A tyrosine on the target's last strand lay where both chains of the starting antibody met it. The target was a GPW/gp25 family protein from Kordiimonadales, and the binder was an Fv, with residues numbered sequentially along each chain. Every structure and change in binding here came from computation, and none was seen in an experiment.

The target: MVTLEEDIVQSLIILLGTTPGERPMRPDYGCDLHRYLFEELDDSLCRYLRNLIQIAINRYEPRIDLNSVEYRADTAIGLIEFDIVYSVRTTSKVGNIVYPLYLEGGQPA

The starting heavy and light chains: VH: QVQLQQSGAELARPGASVKLSCKASGYTFTGYIIQWLKQRPGQGLEWIGAIIPGNGKTKFTQKFKDKATLTADKSSTTAYMQLSSLASEDSAVYYCARTHIYLLDLLYWGQGTTLTVSS VL: QAVVTQESALTTSPGETVTLTCRSSTGAGFFSRRTNWVQEKPDHLFTGLIGGAFSRFPGVPARFSGSLIGDKAALIITGAQTEDEAIYFCALIGLFRAVFGGGTKLTVL

Computed backbone of the complex, before any changes:
Amino acid sequence: MVTLEEDIVQSLIILLGTTPGERPMRPDYGCDLHRYLFEELDDSLCRYLRNLIQIAINRYEPRIDLNSVEYRADTAIGLIEFDIVYSVRTTSKVGNIVYPLYLEGGQPA
Amino acid sequence: QVQLQQSGAELARPGASVKLSCKASGYTFTGYIIQWLKQRPGQGLEWIGAIIPGNGKTKFTQKFKDKATLTADKSSTTAYMQLSSLASEDSAVYYCARTHIYLLDLLYWGQGTTLTVSS
Amino acid sequence: QAVVTQESALTTSPGETVTLTCRSSTGAGFFSRRTNWVQEKPDHLFTGLIGGAFSRFPGVPARFSGSLIGDKAALIITGAQTEDEAIYFCALIGLFRAVFGGGTKLTVL
Repeated sequence: MVTLEEDIVQSLIILLGTTPGERPMRPDYGCDLHRYLFEELDDSLCRYLRNLIQIAINRYEPRIDLNSVEYRADTAIGLIEFDIVYSVRTTSKVGNIVYPLYLEGGQPA
Repeated sequence: QVQLQQSGAELARPGASVKLSCKASGYTFTGYIIQWLKQRPGQGLEWIGAIIPGNGKTKFTQKFKDKATLTADKSSTTAYMQLSSLASEDSAVYYCARTHIYLLDLLYWGQGTTLTVSS
Repeated sequence: QAVVTQESALTTSPGETVTLTCRSSTGAGFFSRRTNWVQEKPDHLFTGLIGGAFSRFPGVPARFSGSLIGDKAALIITGAQTEDEAIYFCALIGLFRAVFGGGTKLTVL
């Protein structure tokens, strides 16, 4: 049995991992994070991707109020961790997930 | 039922190497992170490093990057930590623990493996 | 390197409410929402209690709760019981980072 909280976590993971256009019935669904996999990792890119995440969640996960999206970058391995904090509207419970994004293009050899 | 079963106690001499194991069961091994920790007698927990068995990525604290090597075998659902160039300060209890990649919950722990390094 | 500070020891009585605290040397921020609380009972028996600073793990008694108070994470035991005598660690957990406090020994007399 999947609880409401577990279902929301699964929904967020699917949303952030889906490229817009992959869902024929919902072509705008998703978050275009993978478009930037070959970009150089810097703070400007991190802020832009955070904004994409905020927009996607606010648009496609109506069961929550999004409280914050913070990030931390590890440029040595090309990793951005997004800490996503939210409140479940029906229960007022606070939830959070960390969404990792590995970039392929910005790392020194 | 999630379980982390660690290998038995080890006795080693200074300068030797040892390989500790952590057998995972009751969950999808590649979907979680395996954390490794050290506890010396009368001291708190010290984080050594972590491995994501699904992609093999690892990271260590600076203190342990030349001391520890982390690997994982997906077919046996077993994570390994090799400690090299053993010294008396490496005598400790070593734990593996599991965290969910997205939730980072530190709920399930192995029972620990005691390592004694004696001259 | 972040240092996590906890009380070294606390004493309480059965039925009392006790609060254990956890503070990072870097203060409040990104990692405070990733606080885990872990219990060590005799013979090195470790189990998690709280994740994401607030979320009680399945099977953990309801008397345990987590919160953030100012720049600290807190573990609150409402109505302590004698079996709660243990060492409690807080940990700030990231994907590839973990920092543990020194542990608080709780005595229940």

That tyrosine was Tyr102. Nearby, heavy CDR3 covered the target's Val98 to Pro100 and its helical Val9 and Ile13, while light CDR1 faced a charged patch of Arg72, Glu81 and Asp83.

The first mutant, heavy G54K + light S32R + light L95T, ranked better and became the current lead. Light Thr95, in CDR3, kept leucine's backbone hydrogen bond to the target's Glu81 and added a side-chain bond, as a hydroxyl can beside a carboxylate. The other two positions had no lasting contact before or after, though no replacement could be credited alone.

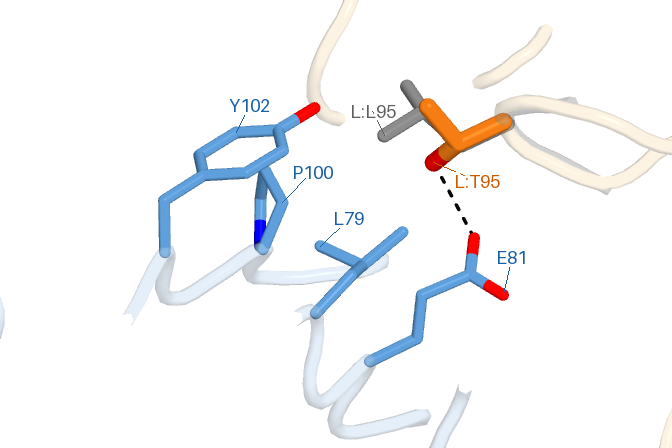
Light L95T beside the target's Leu79, Glu81, Pro100 and Tyr102, with the old side chain gray, the new orange and target residues blue. Here and below, any dashes link polar atoms that lie close in one sampled model; the text follows the consensus of the predictions, so the two can differ.

With light F96L, predicted affinity rose, and the replacement was kept. Both side chains rested against the target's Ile77, so contacts did not explain the gain; perhaps leucine fitted that greasy neighbor more comfortably.

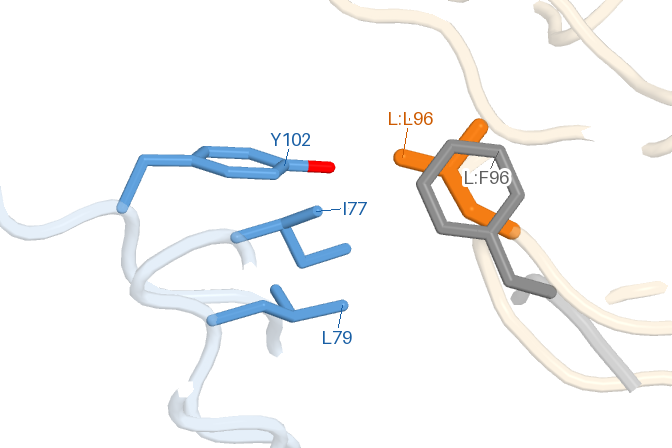
Light F96L with the target's Ile77, Leu79 and Tyr102.

Heavy I101P was expected to help, and it too was carried forward. Isoleucine had leaned on the target's Pro100, whereas proline only grazed Val98 and Pro100. Any benefit may have come from stiffening heavy CDR3.

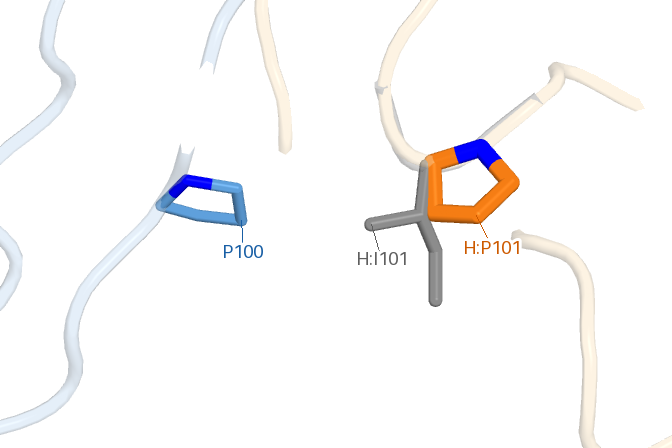
Heavy I101P near the target's Pro100.

Next came heavy N55R + light G27L + light F31L, which ranked worse and was dropped. Heavy Arg55 reached the target's Tyr102 and formed a salt bridge with Glu104. But light Phe31 had spread across the target's strands, including Arg72, Glu81, Asp83 and Val98, and leucine held none of that. Light position 27 also lost its faint touch on Arg72.

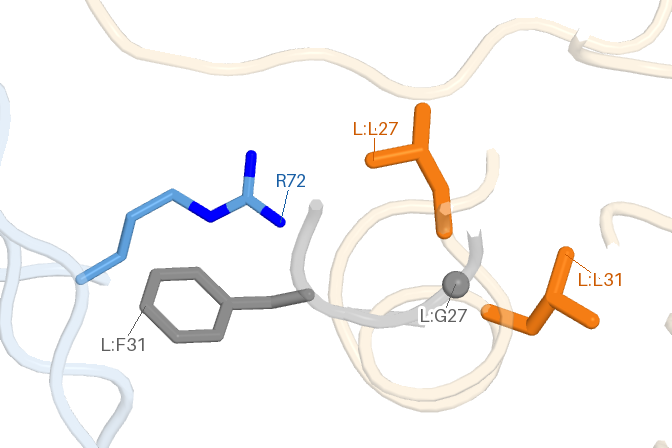
Light F31L and G27L with the target's Arg72, the old binder overlaid on the new pose.

Heavy G31S + heavy I52V improved predicted binding and became the current lead. Position 31 stayed clear of the target, and valine met the target's Tyr102 as isoleucine had. Heavy Lys57 and Lys59 gained contacts with the target's Ile77, so CDR2 may have settled closer.

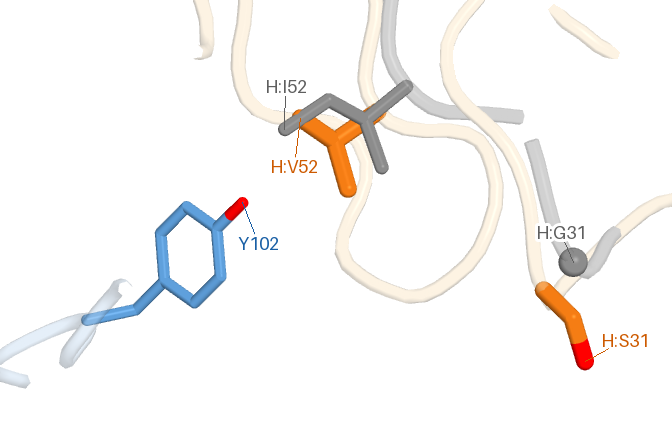
Heavy I52V and G31S with the target's Tyr102.

Light R33I made the antibody less likely to bind, by the model, and was set aside. Isoleucine touched the target's Val85 and Asn96 just as arginine had, leaving the loss unexplained by contacts.

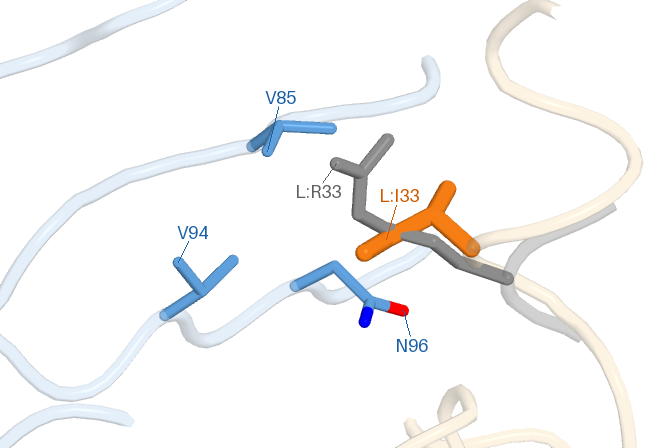
Light R33I with the target's Val85, Val94 and Asn96.

For heavy I33S + light F31T + light A53T, predicted affinity fell steeply. Heavy 33 and light 53 were off the target in both forms, while threonine at light 31 gave up the ring's broad contact. Heavy Val52 also left the target's Tyr102, so the damage may have had several sources.

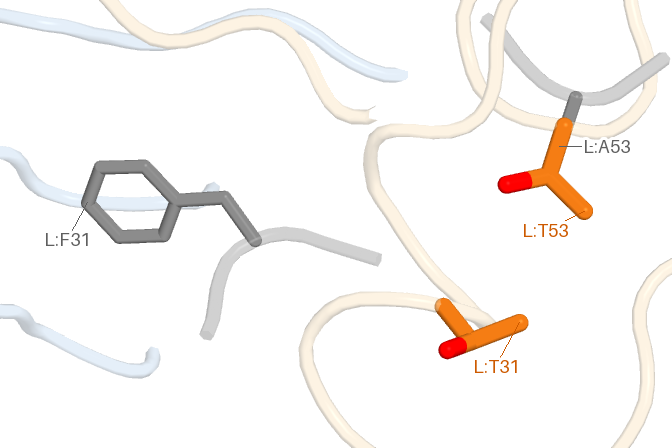
Light F31T and A53T, the old binder overlaid on the new pose, with no target residue near enough to draw.

Heavy V52Y + light F30Y ranked far worse. Light Tyr30 kept the target's Arg72 and added Glu70, but heavy Tyr52 lost the target's Tyr102, as did light Thr95. The ring may have been too bulky for valine's place.

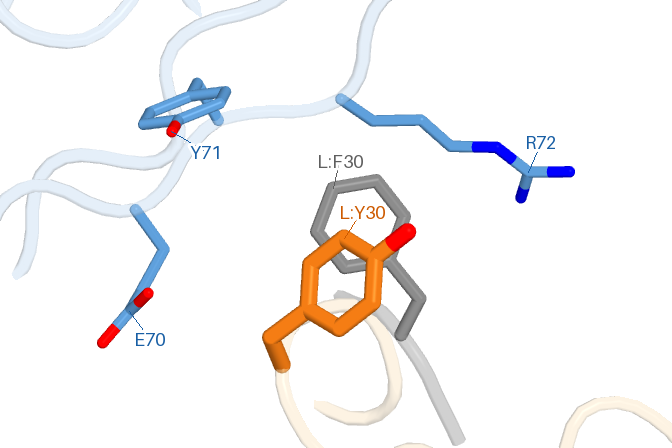
Light F30Y with the target's Glu70, Tyr71 and Arg72.

Then light F31L, on its own, sharply reduced predicted binding. Leucine again made no lasting contact, and light Arg33 and Arg34 slipped off the target's Val85 and Val98, respectively. In this pose, the flat ring apparently anchored light CDR1 in a way that hydrophobicity alone could not.

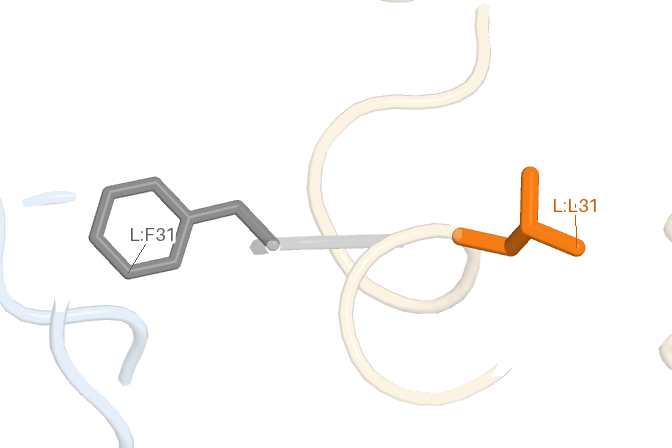
Light F31L, the old binder overlaid on the new pose, with no target residue in drawing range.

Light G29L was expected to hurt. Glycine had brushed the target's Arg72; leucine found no partner, and heavy Leu103 lost the target's Val9. The loop may have needed glycine's flexibility. The current lead still ended with the replacements at heavy 31 and 52.

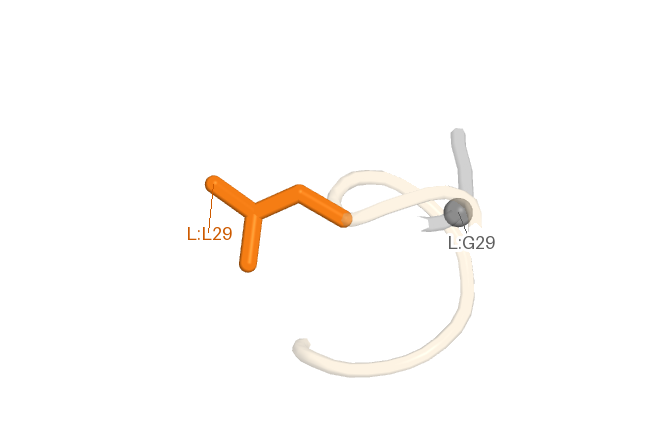
Light G29L, with no target residue close enough to show.

Heavy P101F + light F31T + light R33Y ranked better and took over as the current lead. The pose shifted. Where proline had hardly reached, heavy Phe101 lay against the target's Pro100, Tyr102, Gln107 and Pro108, and aromatic rings suit proline-rich surfaces. Light Thr31 traded the old ring contacts for the target's Val85, and both it and light Tyr33 made backbone hydrogen bonds to Asn96. Heavy Lys54 and Asn55 picked up the target's Gly106. Threonine at light 31 had earlier belonged to a much poorer mutant, so its value probably depended on its companions.

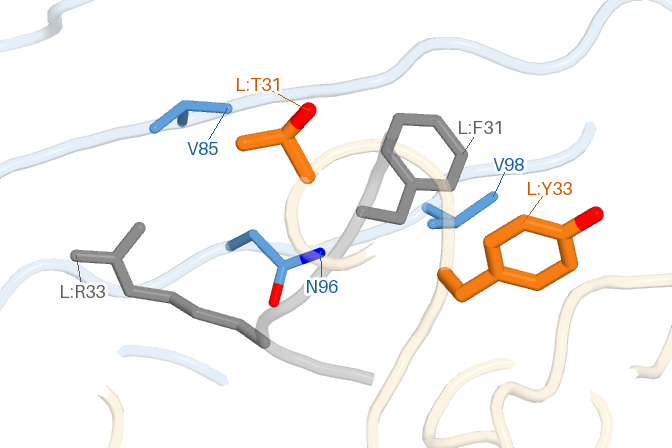
Light F31T and R33Y with the target's Val85, Asn96 and Val98, the old binder overlaid on the new pose.

With light R34Y, predicted affinity dropped a long way. Arginine had lain against the target's Val9 and Asn96 and hydrogen-bonded to the Asn96 backbone, a reach that a rigid ring presumably could not match. The mutant could not be placed reliably, so its contacts were unknown.

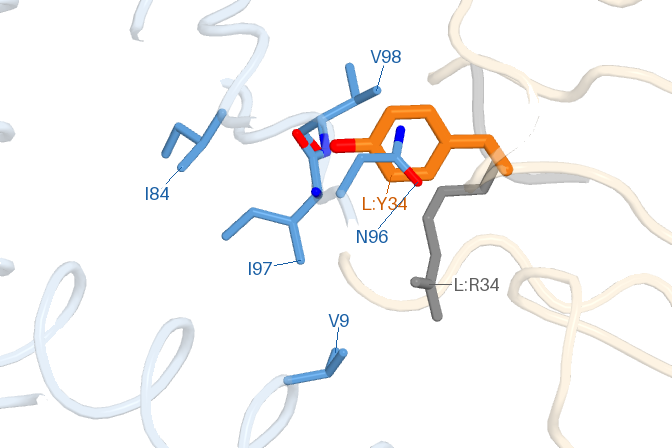
Light R34Y overlaid on the earlier pose, with the target's Val9, Ile84 and Asn96 to Val98.

Heavy V52L + heavy F101V + heavy L104E was much less likely to bind, by the model, and its position on the target was also uncertain. It removed the ring from the target's prolines, put a charge where leucine had skimmed Val98, and enlarged the residue beside the target's Tyr102. Any of these could have contributed.

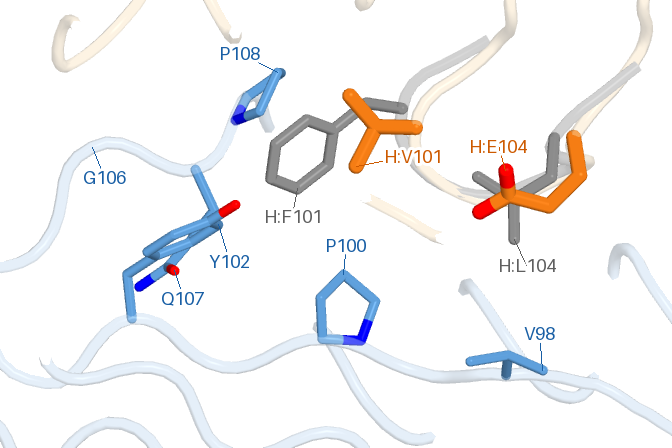
Heavy F101V and L104E overlaid on the earlier pose, with the target's Val98, Pro100, Tyr102 and Gly106 to Pro108.

Heavy K57I + light Y33R greatly reduced predicted binding. Isoleucine kept the target's Tyr102 but lost lysine's contact with Ile77 and its salt bridge to Glu104. Light Arg33 exchanged the bond to the target's Asn96 for salt bridges with Glu70 and Asp83. Meanwhile the heavy chain lost contacts along the target's Gly106 to Pro108, and the new charge pairs evidently did not compensate.

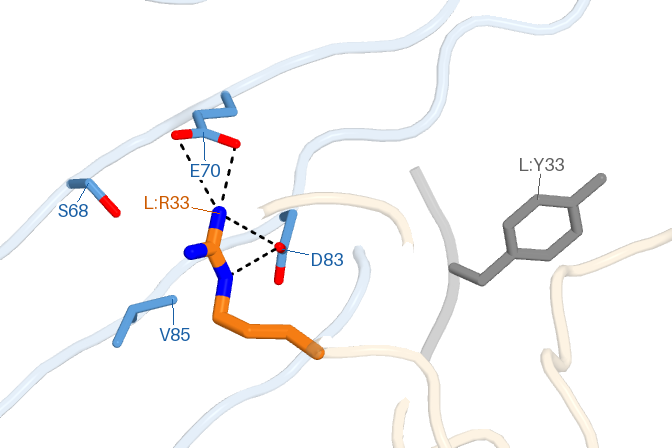
Light Y33R with the target's Ser68, Glu70, Asp83 and Val85, the old binder overlaid on the new pose.

Heavy L103I + light S55Y left predicted binding about unchanged and was not adopted. Isoleucine touched the target's Ile13 more lightly than leucine had, and tyrosine met the target's Glu6 as serine had.

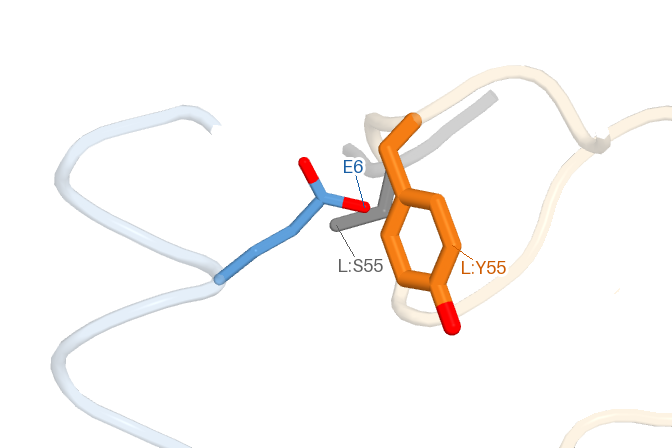
Light S55Y beside the target's Glu6.

The best design overall was therefore the mutant that brought in heavy Phe101. It carried heavy G31S + G54K + I52V + I101F and light F31T + S32R + R33Y + L95T + F96L, and ranked far better than the start, with a confidently predicted interface.

Its sequences: VH: QVQLQQSGAELARPGASVKLSCKASGYTFTSYIIQWLKQRPGQGLEWIGAIVPKNGKTKFTQKFKDKATLTADKSSTTAYMQLSSLASEDSAVYYCARTHFYLLDLLYWGQGTTLTVSS VL: QAVVTQESALTTSPGETVTLTCRSSTGAGFTRYRTNWVQEKPDHLFTGLIGGAFSRFPGVPARFSGSLIGDKAALIITGAQTEDEAIYFCALIGTLRAVFGGGTKLTVL

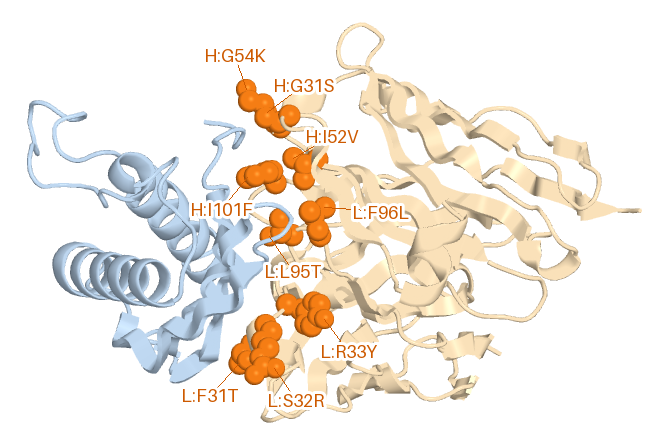
The final complex, target pale blue and binder pale orange, with side chains that differ from the start as orange spheres.

So what did this target want? The predictions favored aromatic rings at heavy 101 and 102 against its proline-rich end, a compact residue at heavy 52, and lysine at heavy 57 near the target's Glu104. On the light chain, they favored threonine at 95 for the target's Glu81, leucine at 96, and a CDR1 hydrogen-bonded to the target's Asn96, with arginine at 34. Several of these preferences came only from combined replacements.

The predictions argued against tyrosine at light 34, leucine at light 29 and, less certainly, bulk at heavy 52 or an acid at heavy 104. They also argued against removing the ring at light 31 unless the loop gained another hold, and against assuming that a new salt bridge would repay lost contacts.